# Tuning an antibody interface on CheW

The starting design is an antibody Fv that lies across strands and a short helix of CheW, a chemotaxis coupling protein, here from Bacillota.

Target sequence: MSVQLVVFALGTDEYGIDISTINGILRAKKFKIQSLPDTDKSIEGIINLRGQINYIFNLRTKFNLVKKEFLEESKFIMLNVNGSTTGCIVDEVTDIVKLDDQDIQLAPEFINTCSSSYITGIGKLEDRMIIILDPQKIFAKEINLIE

Starting design: VH: QVQLQQSGPGLVKPSGTLSLTCAVSGASSSGNYTDSWVRQSPGRGLEWIGGISSSGTTNYSPSLKSRVTMSVDQPKNQFSLHLTSVTAADTAVYYCARGNVPIVYWGQGTLVTVSS VL: DIQLTQSPSSLSVSVGDRVTITCRASQAIDDFFAWYQQKPGKAPKLLLYAIDIRQSGVPSRFSGSGSGTDFTLTISSLQPEDFATYYCQHDYELIFFGGGTKVEIK

In silico complex, binder last:
Amino acid sequence: MSVQLVVFALGTDEYGIDISTINGILRAKKFKIQSLPDTDKSIEGIINLRGQINYIFNLRTKFNLVKKEFLEESKFIMLNVNGSTTGCIVDEVTDIVKLDDQDIQLAPEFINTCSSSYITGIGKLEDRMIIILDPQKIFAKEINLIE
Amino acid sequence: QVQLQQSGPGLVKPSGTLSLTCAVSGASSSGNYTDSWVRQSPGRGLEWIGGISSSGTTNYSPSLKSRVTMSVDQPKNQFSLHLTSVTAADTAVYYCARGNVPIVYWGQGTLVTVSS
Amino acid sequence: DIQLTQSPSSLSVSVGDRVTITCRASQAIDDFFAWYQQKPGKAPKLLLYAIDIRQSGVPSRFSGSGSGTDFTLTISSLQPEDFATYYCQHDYELIFFGGGTKVEIK
């Protein structure tokens, strides 16, 4: 079994999401993110995409990483989670990689017993390690709160 | 190792129905994805026919909408195209695909000829 | 109803040349945009997506740019394997392809 991942950066760490589950990728600088009062702190705000409201999540906040200003190369990765269209802002989309089963080490048991159940495995590509994420699980809790 | 394998007849009579099936292997059948059919007439460009989500929601090209039906068999990881009332103008190479923008995986192509 | 117009429709060029292909949308569009390469007898192959992000295995000589209505694909120094037809694509509820640009050996 093989998968193609969109690889993105948060700081120096790389993460991957199966490209077939992504609705699209947008240059964040082309949008104004409107902040929402009194909402979950992982929600960066909303954008108007094609006349529709889309929530934008901040993965740094979700992963308890140091919050950084948006970069010129920042991107929105747009997803469909349980019928809801959402996006997340990332520091950079670096490339698309193809990984086979032998390139993927399944998530260790201790991760599966932690609150980070959205990590499915670690992809290995030369000297790169890519944390593979399940997009249906990353924002499931937050999507339920909004609805 | 993701592969889209097309099957279906390569010759269809005028006024008949063009029917093709695409089997997806090496990828999960769970989650949200979009599958589509694209065709290319000899010596011409690519034409999107329609798309179907993993949940069965369809969206068809307006020029073909009245003649197109698509379906998904999610347990078998398969999706199908039916195009009715075909004419010589429907002669083309037909591709199944997975993805949207971008379309990431393409089938091998099936030349379908509409001839009496 | 969005139409994508590619220009030129064909090019006759030499190895080493810089190639620029233009895709123009009939109205302003967003970054749900991709470029494909197709060689005779084969299915199209993803080249670039989201305007300027290269697919795995695509050489750095391929680059993309643009916004609004005007988008370009550039091959900085054409190689023998780059002779092919190139298509742009946009998705706005429906998928739209450009008419294609055939790059041929001079």

Numbering runs sequentially along each chain, without an antibody scheme. The light chain covers target residues G24 to R27, R50, V93 and I96, while the heavy chain reaches S2, Q4, I19, S20 and N80. All structures and binding outcomes here are computed, not measured. Each mutant is built on the best design so far, the parent sequence.

## The light-chain loops and the heavy-chain flank

The first mutant combines heavy-chain G26V with light-chain D31T. The glycine grazes target M1 and S2, while the aspartate packs against target L26 and R27, forming a salt bridge and a hydrogen bond with R27. This variant is predicted to engage CheW far less strongly than the parent sequence. No reliable pose emerges, so either mutation could be responsible.

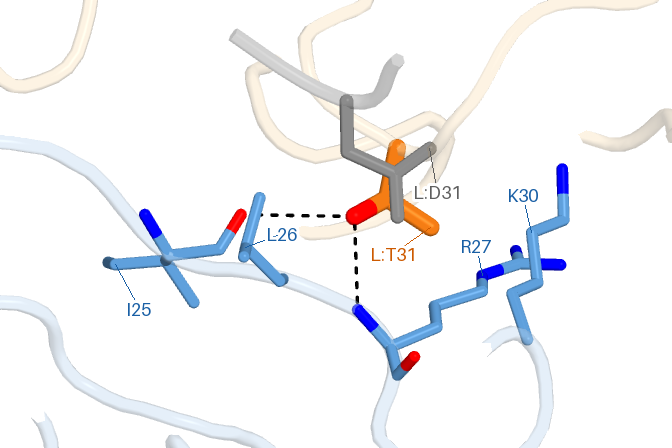
Light-chain D31T near target L26, R27 and K30, with the old side chain gray, the new one orange and the target blue. Throughout, dashed lines are the polar contacts of just the one model drawn; some don't hold up in repeat predictions, and the text doesn't count them.

Next come light-chain Q55N and D91N. The glutamine hydrogen-bonds to target Q4 and packs against I96, and the aspartate's backbone bonds to target R50. Predicted affinity improves, and both mutations are carried forward. The shorter side chain at 55 only brushes its former partners, and position 91 keeps its bond, so the contacts do not explain the gain.

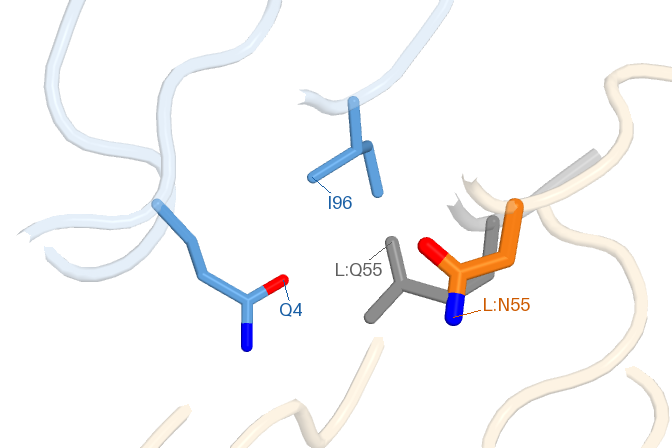
Light-chain Q55N beside target Q4 and I96.

Heavy-chain T34S and Y105N replace a threonine with no steady contact and a tyrosine that hydrogen-bonds to the backbone of target Q4. The modelled antibody becomes neither a tighter nor a weaker binder, so the parent sequence stays. The tyrosine's bond is lost, but new contacts from heavy-chain V2 and G26 to target Q4 and S2 may compensate.

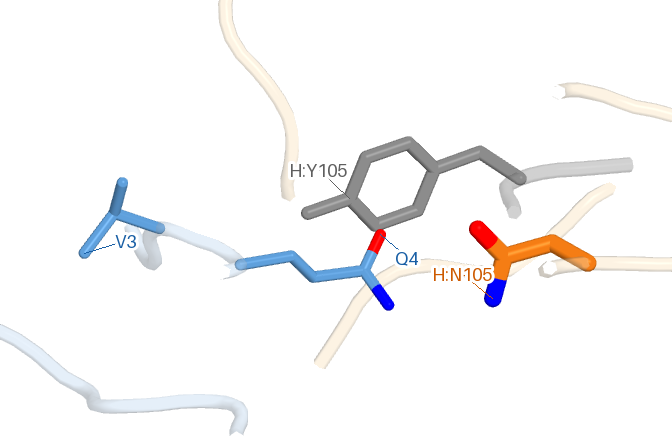
Heavy-chain Y105N beside target V3 and Q4.

Light-chain D30W and N55Y introduce two aromatics. The aspartate packs against target L26 and forms a salt bridge with R50, while the asparagine skims target Q4 and I96. Benchmarked against the parent sequence, this mutant ranks far lower for predicted binding. It has no dependable pose, and one or both rings may be hard to accommodate.

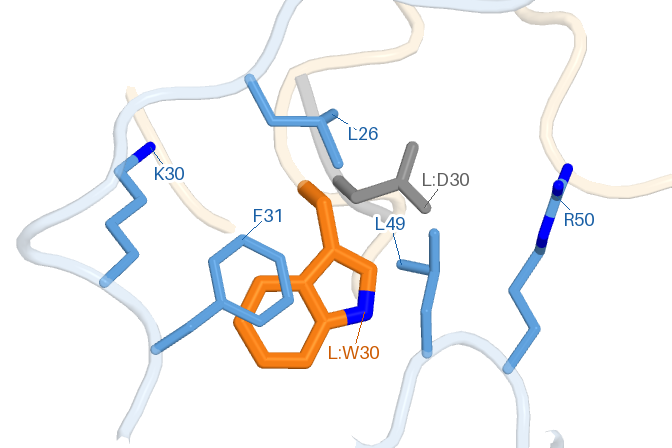
Light-chain D30W among target L26, F31, L49 and R50.

Light-chain D31K and A50L alter the aspartate paired with target R27 and an alanine resting on target I25. Their computed effect is to reduce binding sharply, with no credible pose. Lysine could repel the arginine, or leucine could crowd a space suited to alanine.

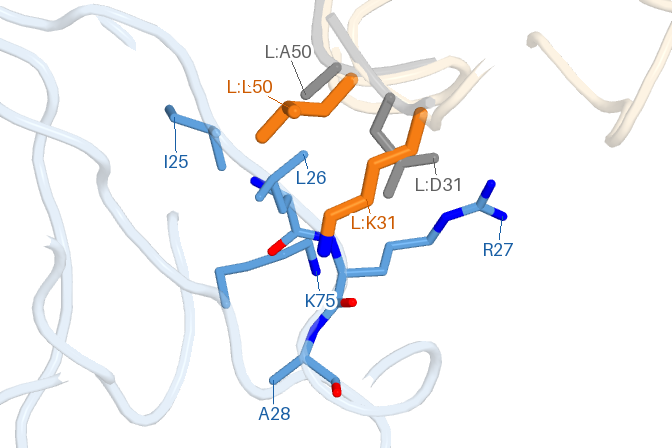
Light-chain D31K and A50L, laid onto the parent pose, near target I25, L26 and R27.

## CDR-H3 and its light-chain neighbors

Heavy-chain R98T and Y105P remove an arginine that grazes target S20 and the tyrosine bonded to target Q4. This variant is predicted to engage CheW less strongly than the parent sequence. The tyrosine's bond disappears, heavy-chain P102 and V104 leave target I19, and heavy-chain N32 loses its bond to target N80. Since asparagine is tolerated at 105, proline's rigidity or the missing arginine may be displacing the loop.

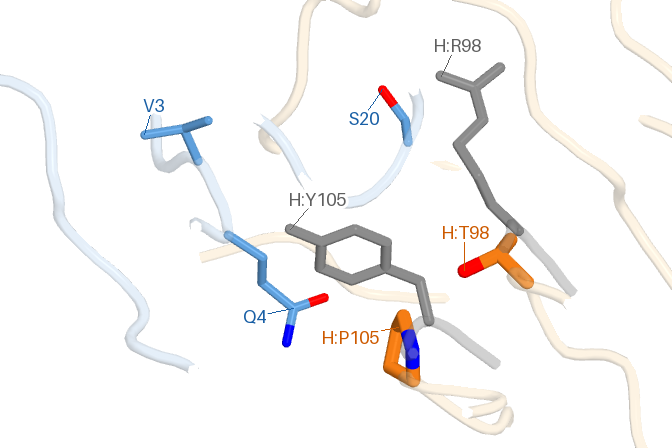
Heavy-chain R98T and Y105P near target V3, Q4 and S20.

Another mutant pairs heavy-chain R98T with light-chain D31I, changing the residues that face target S20 and R27. Predicted affinity is severely compromised, and the pose is unresolved. The previous mutant holds a pose despite R98T, which casts suspicion on the branched, nonpolar isoleucine beside target R27.

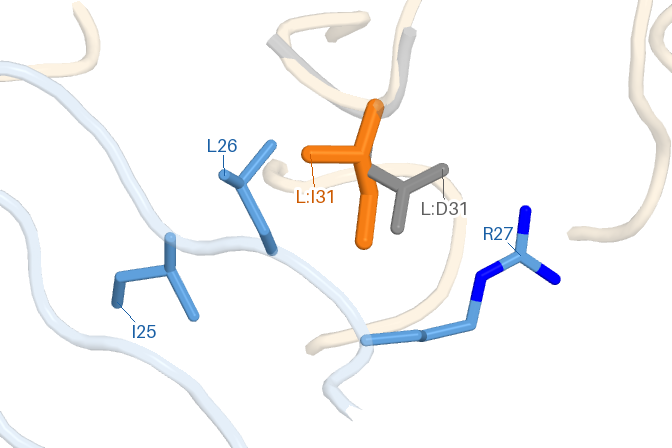
Light-chain D31I, laid onto the parent pose, near target I25, L26 and R27.

Heavy-chain V101N and light-chain I53L replace a valine that skims target N23 and G24 and an isoleucine packed against target V93. The antibody becomes a tighter binder in the model, and both mutations are kept. The asparagine hydrogen-bonds to the backbones of target N23 and G24, while the leucine extends its packing to target D95 and I96. Either the polar pairing or the broader packing could account for the gain.

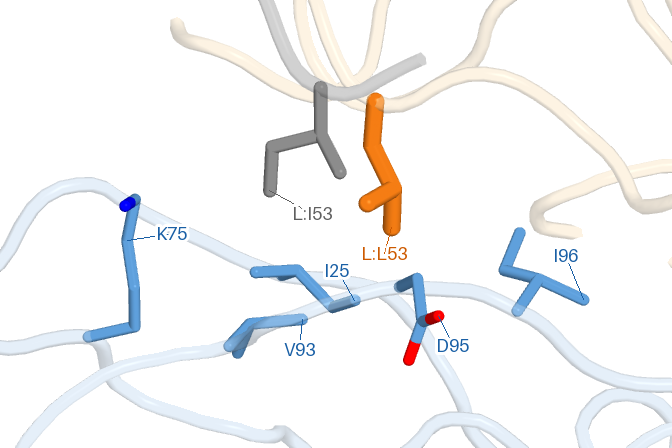
Light-chain I53L beside target V93, D95 and I96.

Heavy-chain V104W and light-chain N55D change a valine resting on target I19 and the asparagine near target Q4 and I96. The mutant ranks about equally with the parent sequence for predicted binding and is set aside. Tryptophan spans target I19 and I96, but heavy-chain N101 loses its bond to target G24 and P102 leaves I19, perhaps cancelling any benefit.

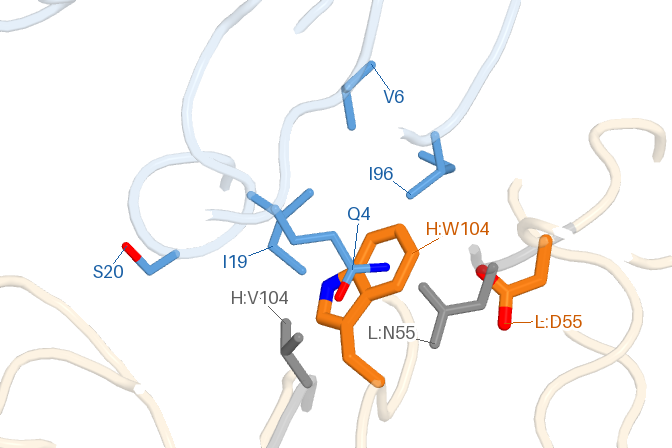
Heavy-chain V104W and light-chain N55D near target Q4, I19 and I96.

## Around target R50 and residues I19 to R27

Heavy-chain G31D and light-chain Y92R replace a glycine without steady contacts and a tyrosine packed against target R50. They do essentially nothing to computed binding and are not kept. The aspartate just reaches target Q136, and the new arginine still packs against target R50, which may offset the repulsion between like charges.

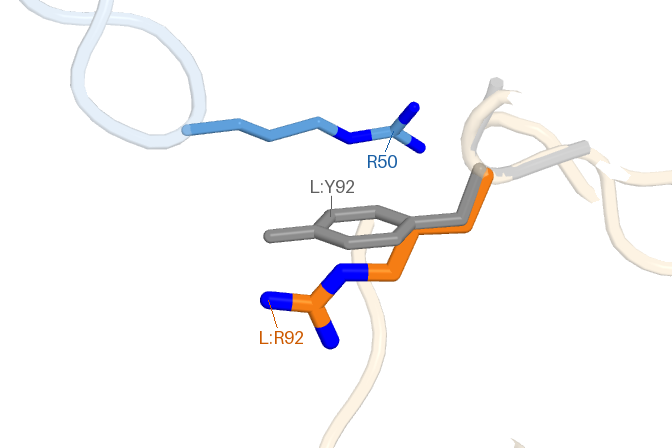
Light-chain Y92R beside target R50.

Light-chain D30Y and N55D revisit the aspartate paired with target R50 and the asparagine near target Q4 and I96. This variant is predicted to engage CheW about as strongly as the parent sequence, which stays. Tyrosine trades the salt bridge for packing against target F31 and L49. An aromatic can therefore fit at 30, suggesting that the earlier D30W/N55Y result reflects tryptophan's greater bulk or the ring at 55.

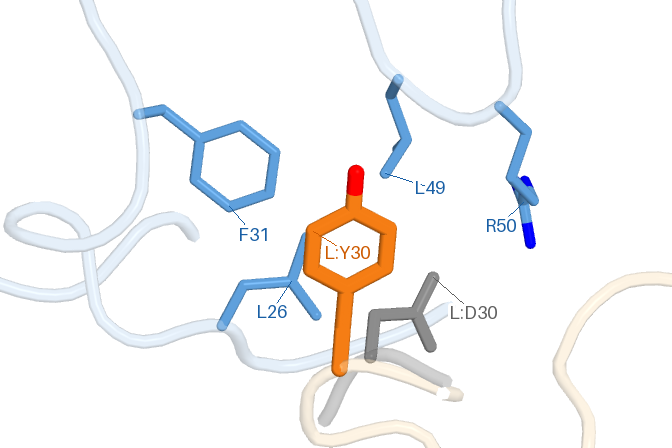
Light-chain D30Y among target L26, F31, L49 and R50.

Heavy-chain N100S and P102W change an asparagine that brushes target N23 and a proline packed against target I19. Predicted affinity is heavily compromised. Yet serine hydrogen-bonds to target I22 and N23, and tryptophan packs against target I19, I22, G24 and I25. Heavy-chain N101 loses its bond to target G24, so the loop may be strained, but the contacts alone do not explain so large a drop.

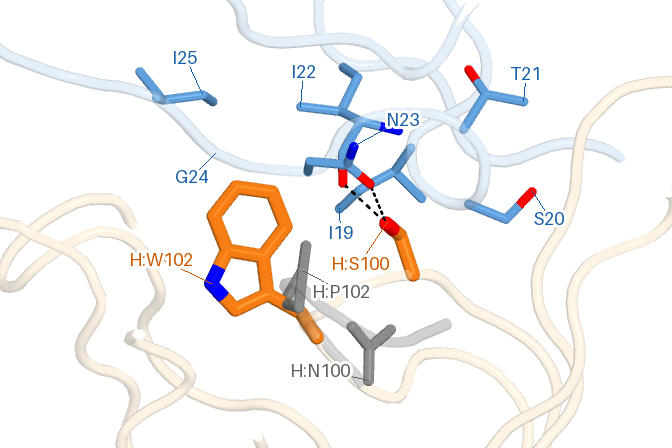
Heavy-chain N100S and P102W along target I19 to I25.

Heavy-chain Y33F and light-chain D31G alter a tyrosine grazing target S20 and the aspartate bonded to target R27. The modelled antibody binds neither more tightly nor more weakly, and the parent sequence is retained. Phenylalanine still grazes target S20, while glycine gives up both bonds to R27. That salt bridge thus appears dispensable, and the threonine, lysine and isoleucine mutants may suffer from poor fit or from their accompanying mutations.

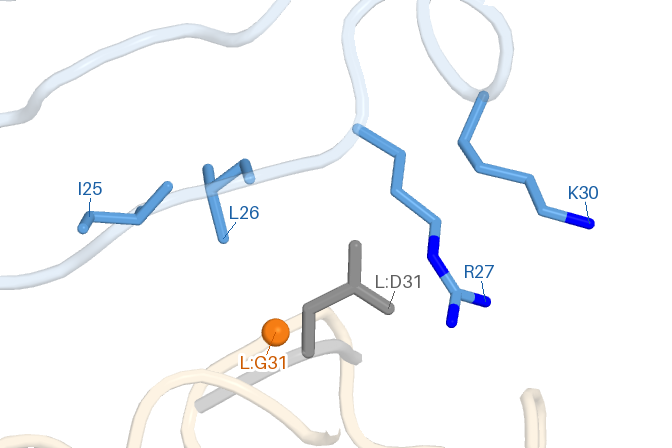
Light-chain D31G near target I25, L26, R27 and K30.

Heavy-chain N101G and light-chain Y92D replace the asparagine bonded to target N23 and G24 and the tyrosine on target R50. The mutant ranks above the parent sequence for predicted binding, and both mutations are adopted. Glycine makes little contact, but neighboring heavy-chain N100 now hydrogen-bonds to target T21 and N23, suggesting that flexibility lets the loop resettle. The aspartate packs against target R50 without a salt bridge, and its contribution cannot be separated from the glycine's.

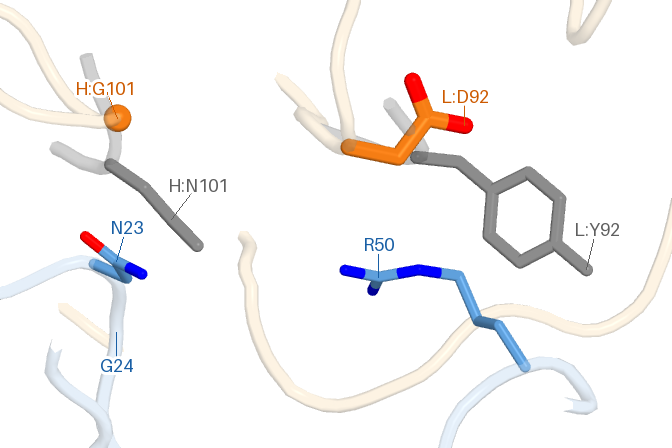
Heavy-chain N101G and light-chain Y92D near target N23, G24 and R50.

## The whole interface

This last mutant is the best overall, with a confidently modelled interface and far better predicted binding than the start. It carries heavy-chain V101G and light-chain I53L, Q55N, D91N and Y92D.

Final design: VH: QVQLQQSGPGLVKPSGTLSLTCAVSGASSSGNYTDSWVRQSPGRGLEWIGGISSSGTTNYSPSLKSRVTMSVDQPKNQFSLHLTSVTAADTAVYYCARGNGPIVYWGQGTLVTVSS VL: DIQLTQSPSSLSVSVGDRVTITCRASQAIDDFFAWYQQKPGKAPKLLLYAIDLRNSGVPSRFSGSGSGTDFTLTISSLQPEDFATYYCQHNDELIFFGGGTKVEIK

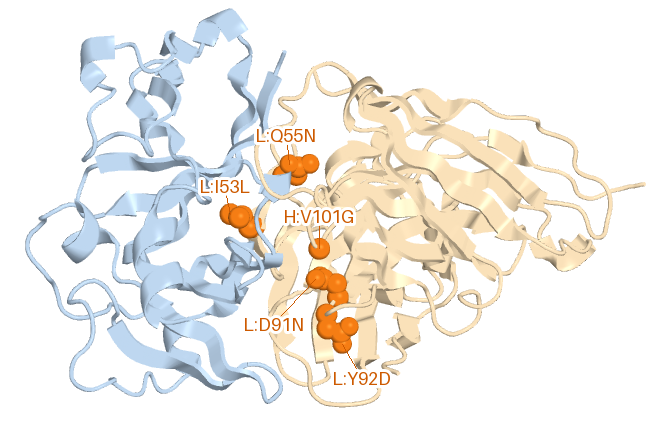
The final complex, with CheW pale blue, the antibody pale orange and the changed side chains as orange spheres.

The predictions favor nonpolar packing from light-chain F32 and Y49 across target G24 to L26, from light-chain L53 against target V93 and I96, and from heavy-chain V104 on target I19. They also favor polar heavy-chain N100 along target S20 to N23, with a flexible glycine beside it. Aspartates at light-chain 30 and 31 complement target R50, R27 and K30, although tyrosine at 30 and glycine at 31 are tolerated. Light-chain 55 suits a short polar residue, and 92 accepts varied side chains that pack against target R50.

The mutations to avoid, each tested only as part of a pair, are threonine, isoleucine or lysine at light-chain 31, bulky pairs at light-chain 30 and 55, leucine at light-chain 50, and tryptophan at heavy-chain 102 or proline at 105.